# Shaping an antibody interface against CspD

The target was the bacterial cold shock-like protein CspD, a member of a family of small proteins that bind single-stranded nucleic acids. The site combined an aromatic-rich sheet, a short helix and loops bearing charged residues.

Target sequence: MQTGKVKWFNNAKGFGFIIADEGPDEDLFAHYSAIQTDGYKSLKAGQLVKFETTPGPKGVHAVNIVPL

Starting antibody Fv: VH: EVQLVESGGGLVQPGGSLRLSCAASGYTFSNYDMHWVRQAPGKGLEWVGMITPGSGGTRFNPNFKDRFTISADTSKNTAYLQMNSLRAEDTAVYYCATVINIGDLEVYWGQGTLVTVSS VL: DIQMTQSPSSLSASVGDRVTITCKSSQSLDVSEDEISPLAWYQQKPGKAPKLLIYWGDYLQSGVPSRFSGSGSGTDFTLTISSLQPEDFATYYCQQEYDRAFTFGQGTKVEIK

Backbone model:
Amino acid sequence: MQTGKVKWFNNAKGFGFIIADEGPDEDLFAHYSAIQTDGYKSLKAGQLVKFETTPGPKGVHAVNIVPL
Amino acid sequence: EVQLVESGGGLVQPGGSLRLSCAASGYTFSNYDMHWVRQAPGKGLEWVGMITPGSGGTRFNPNFKDRFTISADTSKNTAYLQMNSLRAEDTAVYYCATVINIGDLEVYWGQGTLVTVSS
Amino acid sequence: DIQMTQSPSSLSASVGDRVTITCKSSQSLDVSEDEISPLAWYQQKPGKAPKLLIYWGDYLQSGVPSRFSGSGSGTDFTLTISSLQPEDFATYYCQQEYDRAFTFGQGTKVEIK
Repeated sequence: MQTGKVKWFNNAKGFGFIIADEGPDEDLFAHYSAIQTDGYKSLKAGQLVKFETTPGPKGVHAVNIVPL
Repeated sequence: EVQLVESGGGLVQPGGSLRLSCAASGYTFSNYDMHWVRQAPGKGLEWVGMITPGSGGTRFNPNFKDRFTISADTSKNTAYLQMNSLRAEDTAVYYCATVINIGDLEVYWGQGTLVTVSS
Repeated sequence: DIQMTQSPSSLSASVGDRVTITCKSSQSLDVSEDEISPLAWYQQKPGKAPKLLIYWGDYLQSGVPSRFSGSGSGTDFTLTISSLQPEDFATYYCQQEYDRAFTFGQGTKVEIK
């Protein structure tokens, strides 16, 4: 798993972007369904996270997202 | 393998109550929202509501908020739909569904359970 | 409350035809800068649960044939089947996903001509 910070997250649409602490300077797409919590699945700008990456048709996605 | 199995459907008179169950297996139940969706005979899909099982938080289609409640028991990996003050128009197949995203997005549905509201 | 209206309610088509189904939302489903819409398309055959075809407006679900595609933004969305196959005769539903709530269109039945 990698670490990074949430760039922004729109709760109503259920998605946003994460920037990894290390590696290419690209925005990683984060959908709420990839968040691993037992509560309401949401992120906040600046929030620290662990995650994995997977290729997607329109860019790299963050998956298995764990809020820190 | 992810599986969802609905149960508790049957025949009930108008004004009655019925509790449906959705037993889940093959994934971490508390990590994913559970939705209830119904389909009246020959009609389209209608969202009833959802629960976040870990917190117990719910959202509802406003048409059902007064009569239906959704709950979950994480120790049994089961979500429930409690239906009260049933009407003939509540006759439908009731499905549970969950959205799981661990690399590719998947939506899993149960087989549905039939509720018939008739005198 | 968001309402989803599908058009047409039913259509007849032959194998090989290009089929287009539209879905209109009562309010915009996207923020124009991000070009991702919380909109899905499902296929349903009699006696079966719905099957996801398209999600986030135009993402093709794994294992779904490439003849299916989604397009649109804002309030207007389209499902296209580029060359209709015998297994594609079914009912299709659009569904918005906003604030974790689902809202379905009324469905479009695609029948063999």

All structures and effects on binding described here came from computation, and none from experiment. Residues are numbered sequentially along each chain, with antibody positions marked VH or VL.

In the starting model, VL covered the target's sheet and reached the loop around Ala12, while VH lay along the stretch from Ser33 to Lys41. Each variant was built on the running best and compared with it.

## The aromatic sheet and its rim

VL D34E was expected to leave the complex about as stable as before. The aspartate in CDR-L1 had rested against target Phe15, whereas the longer glutamate lay against Phe17. It kept the charge and exchanged one aromatic neighbor for another, apparently an even trade. The starting design remained the running best.

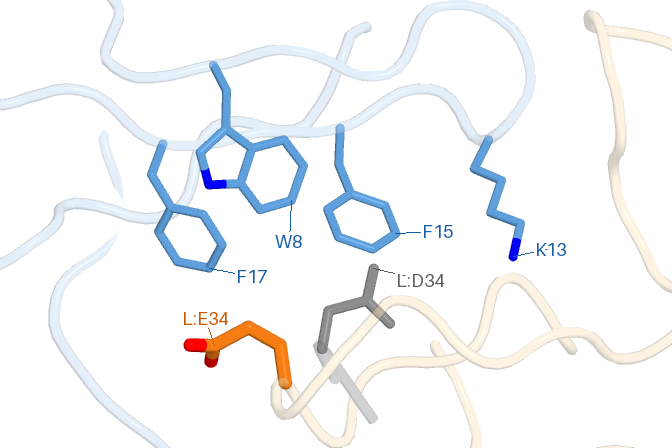
VL D34E is shown with the old side chain in gray, the new one in orange, and target Trp8, Lys13, Phe15 and Phe17 in blue. Each close-up shows one of several predicted models, with close polar atoms joined by dashes; a bond that most other predictions lack is treated as absent in the text.

The modelled interaction between the target and the variant carrying VH I102Q and VL S37T was essentially unaffected. Either residue at VH 102 only grazed target Val63 and Asn64, and neither at VL 37 made a lasting contact. Elsewhere, VL Glu35 gained a salt bridge to target Lys13 and contact with Phe15, while VH Asn31 lost its hydrogen bond to target Gln36. Neither substitution was kept.

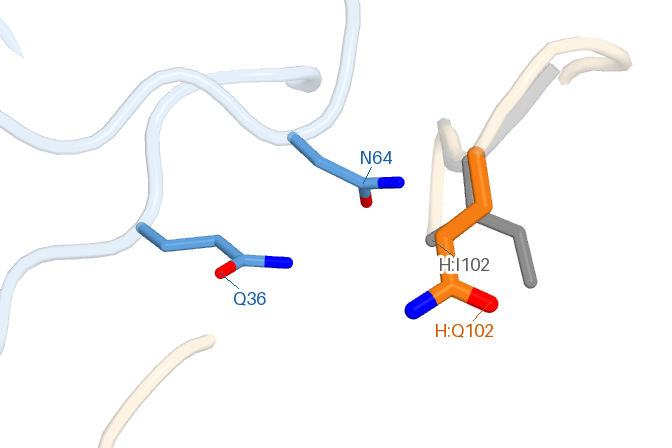
VH I102Q is shown with target Gln36 and Asn64.

## The helix and the loop that follows it

Under VH Y32E, predicted binding to the target was better. This CDR-H1 tyrosine had formed a hydrogen bond with target Gln36, and the glutamate instead formed a salt bridge with Lys41. Pairing with the lysine's positive charge was probably worth more than the neutral bond it replaced. The variant became the running best.

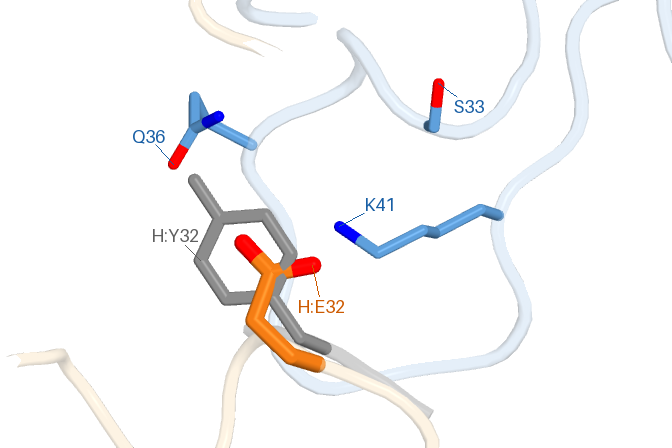
VH Y32E is shown with target Ser33, Gln36 and Lys41.

In the model, VH N101L rendered the antibody less sticky toward the target. The CDR-H3 asparagine had nestled against target Ser33 and hydrogen-bonded to it. Leucine, whose side chain cannot form such bonds, managed only a backbone hydrogen bond, and VL Asp58 also lost its salt bridge to target Lys58. Either loss could have mattered, and the asparagine stayed.

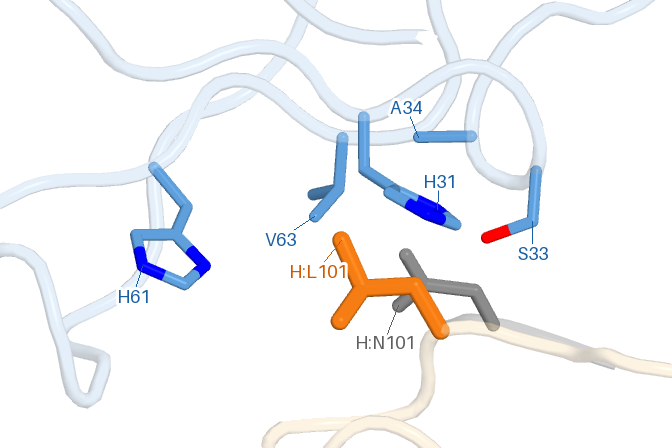
VH N101L is shown with target His31, Ser33, Ala34, His61 and Val63.

When VL E97Q was introduced into the running best, predicted binding was greatly weakened. The CDR-L3 glutamate had lain against target Tyr32 and formed a hydrogen bond with it. A carboxylate generally accepts a tyrosine's hydroxyl hydrogen more strongly than a neutral amide does, but this variant could not be placed reliably on the target, so that explanation remained tentative. It was discarded.

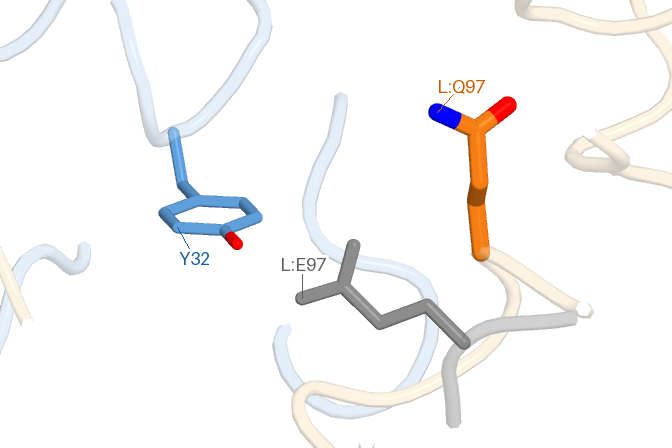
VL E97Q is shown with target Tyr32, with the variant laid onto the earlier design's pose.

VH D33Y gave a better predicted binder. The aspartate had only brushed target Tyr32. The new tyrosine settled against target Tyr32, Tyr40 and Lys41 and made a hydrogen bond to the Lys41 backbone. A broad ring with a polar tip seemed to suit this previously underused surface. The substitution joined VH Y32E in the running best.

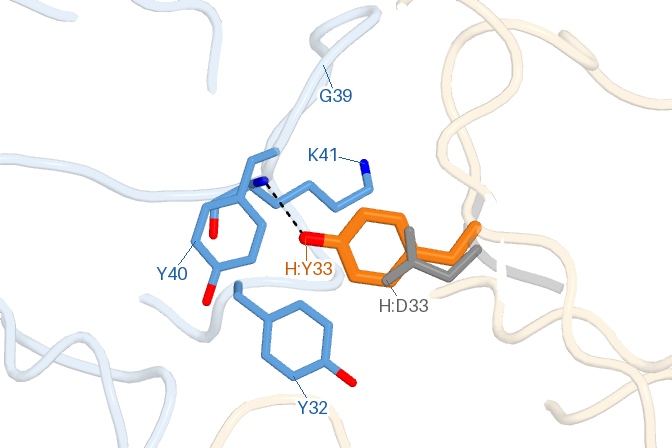
VH D33Y is shown with target Tyr32, Gly39, Tyr40 and Lys41.

## The loops around target Lys13 and Asp38

Together, VH G54V and VL Y98L were expected to weaken the complex substantially. Valine pressed against target Asp38, which glycine had scarcely reached, but neighboring VH Ser55 lost its backbone hydrogen bond to that residue. The VL leucine kept the tyrosine's contact with target Lys13 but lost Ala12, and VL Glu97 no longer packed against target Tyr32. Crowding in CDR-H2 or reduced coverage by CDR-L3 could have been responsible, and both substitutions were dropped.

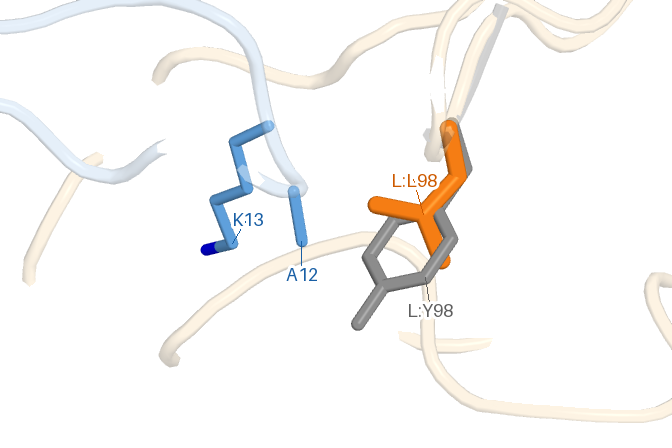
VL Y98L is shown with target Ala12 and Lys13.

The computed interaction between the target and the variant combining VH Y33N with VL V31I suffered badly. Asparagine gave up the tyrosine's packing and its bond to the target Lys41 backbone, and VH hydrogen bonds to target Gln36 and Asp38 also disappeared. The VL isoleucine kept contact with target Lys13 and added Phe15, although VL Ile36 lost that ring. Removing the tyrosine was the likelier cause, but the pair did not isolate it. Neither was retained.

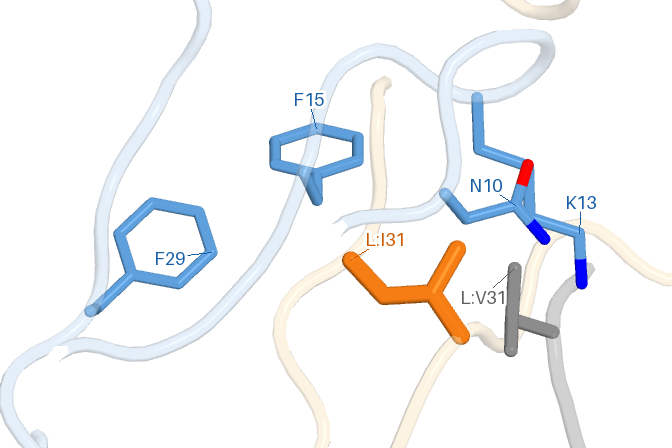
VL V31I is shown with target Asn10, Lys13, Phe15 and Phe29.

## CDR-L2 over the sheet and its adjoining loop

Under VL W56F, predicted binding was far worse. Phenylalanine still lay against target Phe29, His31 and His61, but it lacked the indole NH and lost tryptophan's hydrogen bond to His31. Other contacts were gained and lost around the interface. The result suggested that an aromatic ring alone was insufficient here, and tryptophan was kept.

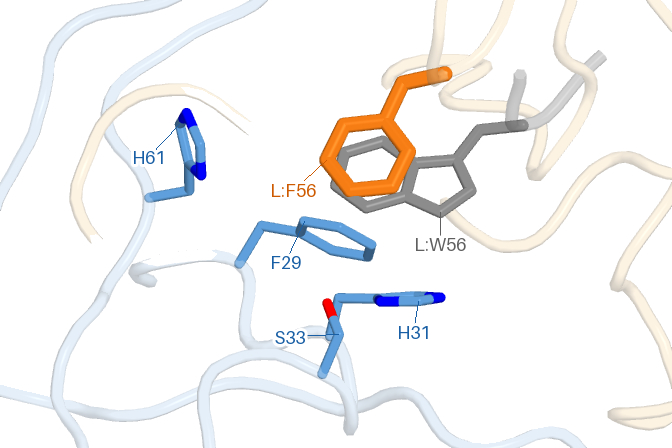
VL W56F is shown with target Phe29, His31, Ser33 and His61.

VL D58G was predicted to make the antibody less sticky toward the target. The aspartate had formed a salt bridge with target Lys58, which glycine hardly touched. VL Pro38 gained contact with target Phe15, while VH Asn31 lost its bond to target Gln36. The missing charge pair offered the simplest explanation, and the variant was set aside.

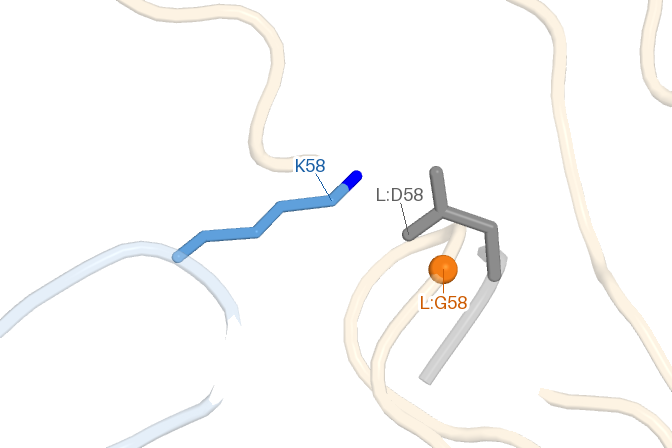
VL D58G is shown with target Lys58.

## Around CDR-H3, CDR-L3 and CDR-H2

When VH N101M was introduced into the running best, modelled binding fell sharply. Methionine spread across target Ser33, Ala34 and Val63 but forfeited the asparagine's hydrogen bond to Ser33. Wider nonpolar contact apparently could not replace a polar partner for the serine, and the running best stood.

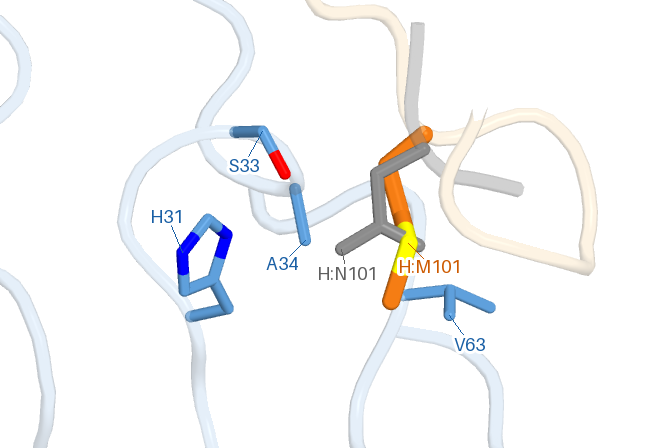
VH N101M is shown with target His31, Ser33, Ala34 and Val63.

VL R100L gave a much worse predicted binder. Arginine had hydrogen-bonded to the backbones of target Asn11 and Lys41 while lying against Tyr32 and Tyr40. Leucine packed against Ala12, Lys13 and Tyr32 without those bonds. The antibody shifted, gaining some contacts but losing those that VH Thr52 and Ser55 had made with target Gly39 and Asp38. The arginine probably anchored the pose by bridging two target loops, and it was retained.

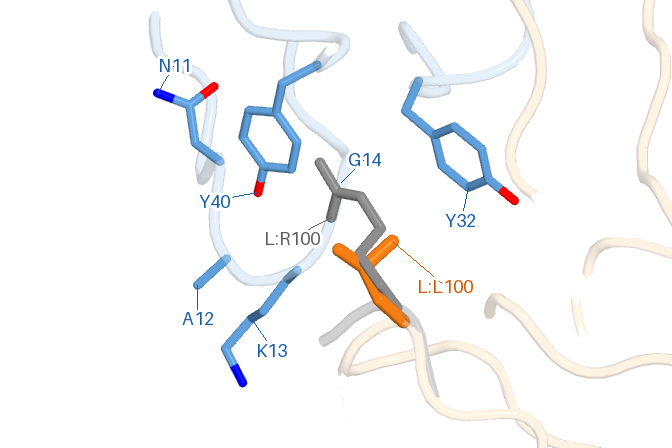
VL R100L is shown with target Asn11, Ala12, Lys13, Tyr32 and Tyr40, with the old binder laid onto the new pose.

VH R59N together with VL F102W was expected to strengthen the complex. The VH arginine had only skimmed target Tyr40, and its replacement made no persistent contact with the target. Neither aromatic residue at VL 102 made one either. The contacts therefore did not explain the gain, nor could either substitution be credited alone. Both entered the running best.

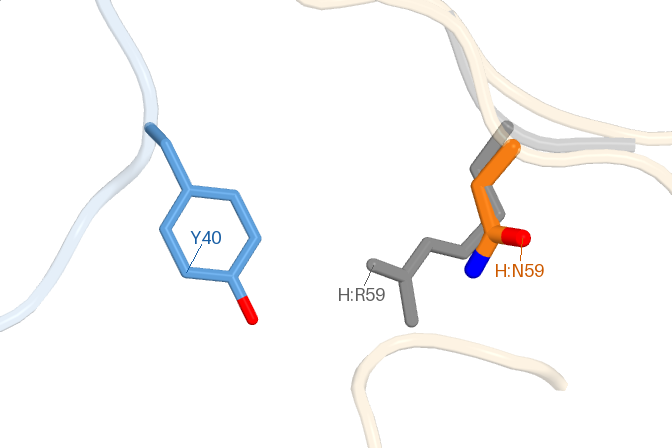
VH R59N is shown with target Tyr40.

The predicted interaction between the target and the variant bearing VH T52S and VH N101L suffered. Serine, lacking threonine's methyl group, lost the close fit against target Gly39. Leucine touched target Ser33 and Ala34 without the asparagine's hydrogen bond, and VL Arg100 lost a bond to target Asn11. The outcome matched that of leucine alone, leaving the effect of T52S unresolved. The pair was dropped.

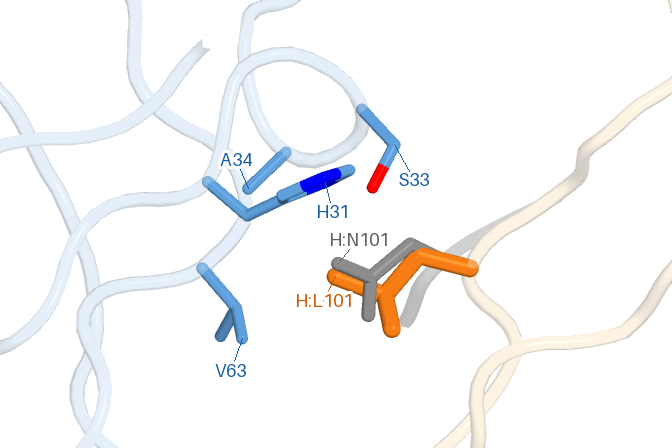
VH N101L is shown with target His31, Ser33, Ala34 and Val63.

## From the sheet to the helix flank

Under VL E35D, computed binding was about the same. Glutamate had lain across target Phe17 and Phe29, whereas the shorter aspartate met Phe15. As at VL 34, the aromatic surface seemed to accommodate either length of acidic side chain. The substitution was not carried forward.

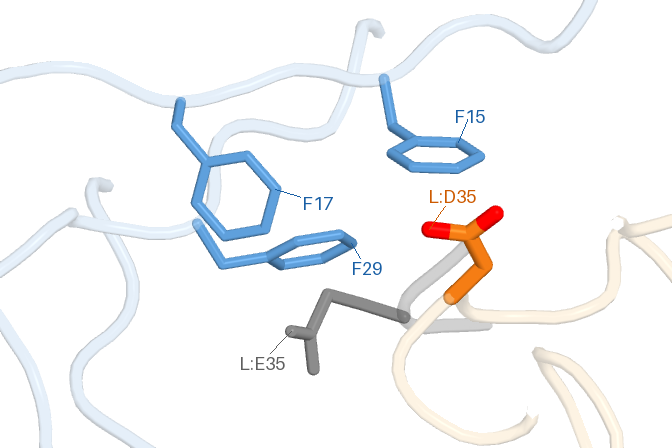
VL E35D is shown with target Phe15, Phe17 and Phe29.

In the prediction, VH N31R left the antibody about as sticky as before. Arginine preserved the backbone hydrogen bond to target Lys41 and added a salt bridge to Asp38, which also gained a hydrogen bond from VH Ser30. The cost of desolvating and ordering a long, charged side chain may have offset these additions. Asparagine stayed.

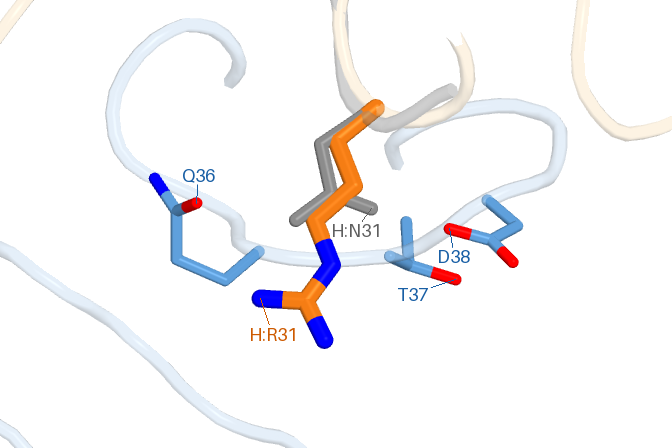
VH N31R is shown with target Gln36, Thr37 and Asp38.

When VH G103K was introduced into the running best, predicted binding was essentially unchanged. Glycine had made glancing contact with target Thr54 and Val63, and lysine merely brushed Thr54. The added charge apparently found no partner, and the variant was not adopted.

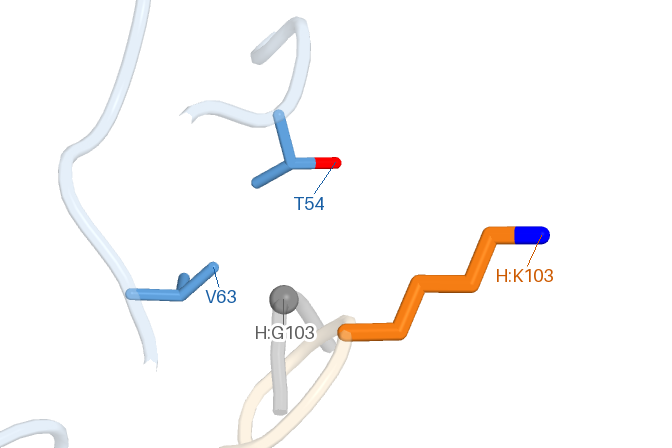
VH G103K is shown with target Thr54 and Val63.

VH N101L, applied alone to the current running best, gave a worse predicted binder. Leucine again packed against target Ser33 and Ala34 at the expense of the hydrogen bond to Ser33. New CDR-L1 contacts with target Lys13 and Phe15 did not compensate. This supported a preference for a polar side chain at VH 101, and the substitution was rejected.

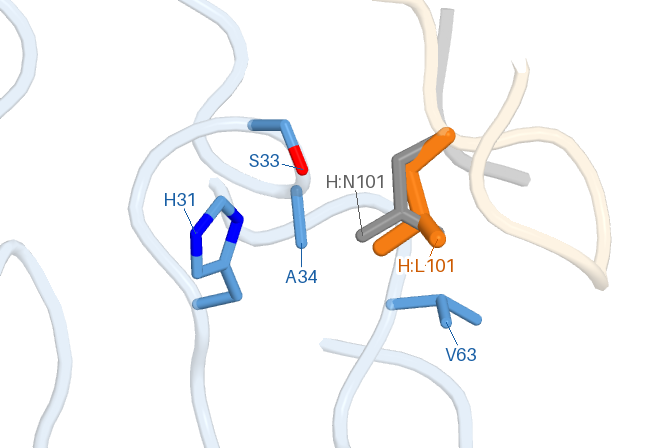
VH N101L is shown beside target His31, Ser33, Ala34 and Val63.

## The whole interface

The overall best design carried VH Y32E, VH D33Y, VH R59N and VL F102W. It was predicted to bind far better than the starting antibody, and its interface was modelled with confidence.

Final antibody Fv: VH: EVQLVESGGGLVQPGGSLRLSCAASGYTFSNEYMHWVRQAPGKGLEWVGMITPGSGGTNFNPNFKDRFTISADTSKNTAYLQMNSLRAEDTAVYYCATVINIGDLEVYWGQGTLVTVSS VL: DIQMTQSPSSLSASVGDRVTITCKSSQSLDVSEDEISPLAWYQQKPGKAPKLLIYWGDYLQSGVPSRFSGSGSGTDFTLTISSLQPEDFATYYCQQEYDRAWTFGQGTKVEIK

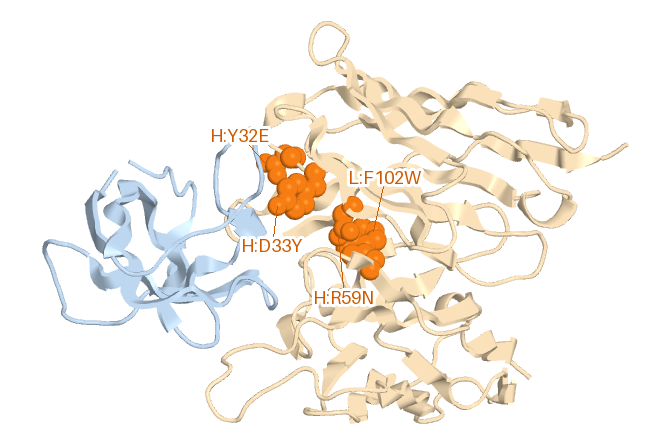
The final complex is shown with the target in pale blue, the antibody in pale orange, and side chains that differ from the start as orange spheres.

Against CspD, the predictions favored side chains that combined packing with a specific hydrogen bond. Around target Tyr32, Tyr40 and Lys41, these were tyrosine at VH 33, glutamate at VL 97 and arginine at VL 100. Tryptophan at VL 56 played the same role at target His31, as did asparagine at VH 101 against target Ser33. Acidic residues were favored at VH 32 and VL 58, opposite target Lys41 and Lys58. VH Asn59 and VL Trp102 were favored as a pair, for no evident reason.

The models tolerated either acid at VL 34 or VL 35 and saw no benefit from positive charge at VH 31 or VH 103. They argued against leucine or methionine at VH 101, leucine at VL 100, phenylalanine at VL 56, and removing the charge at VL 58 or VL 97. Extra nonpolar contact did not improve predicted binding where it displaced one of these polar partners.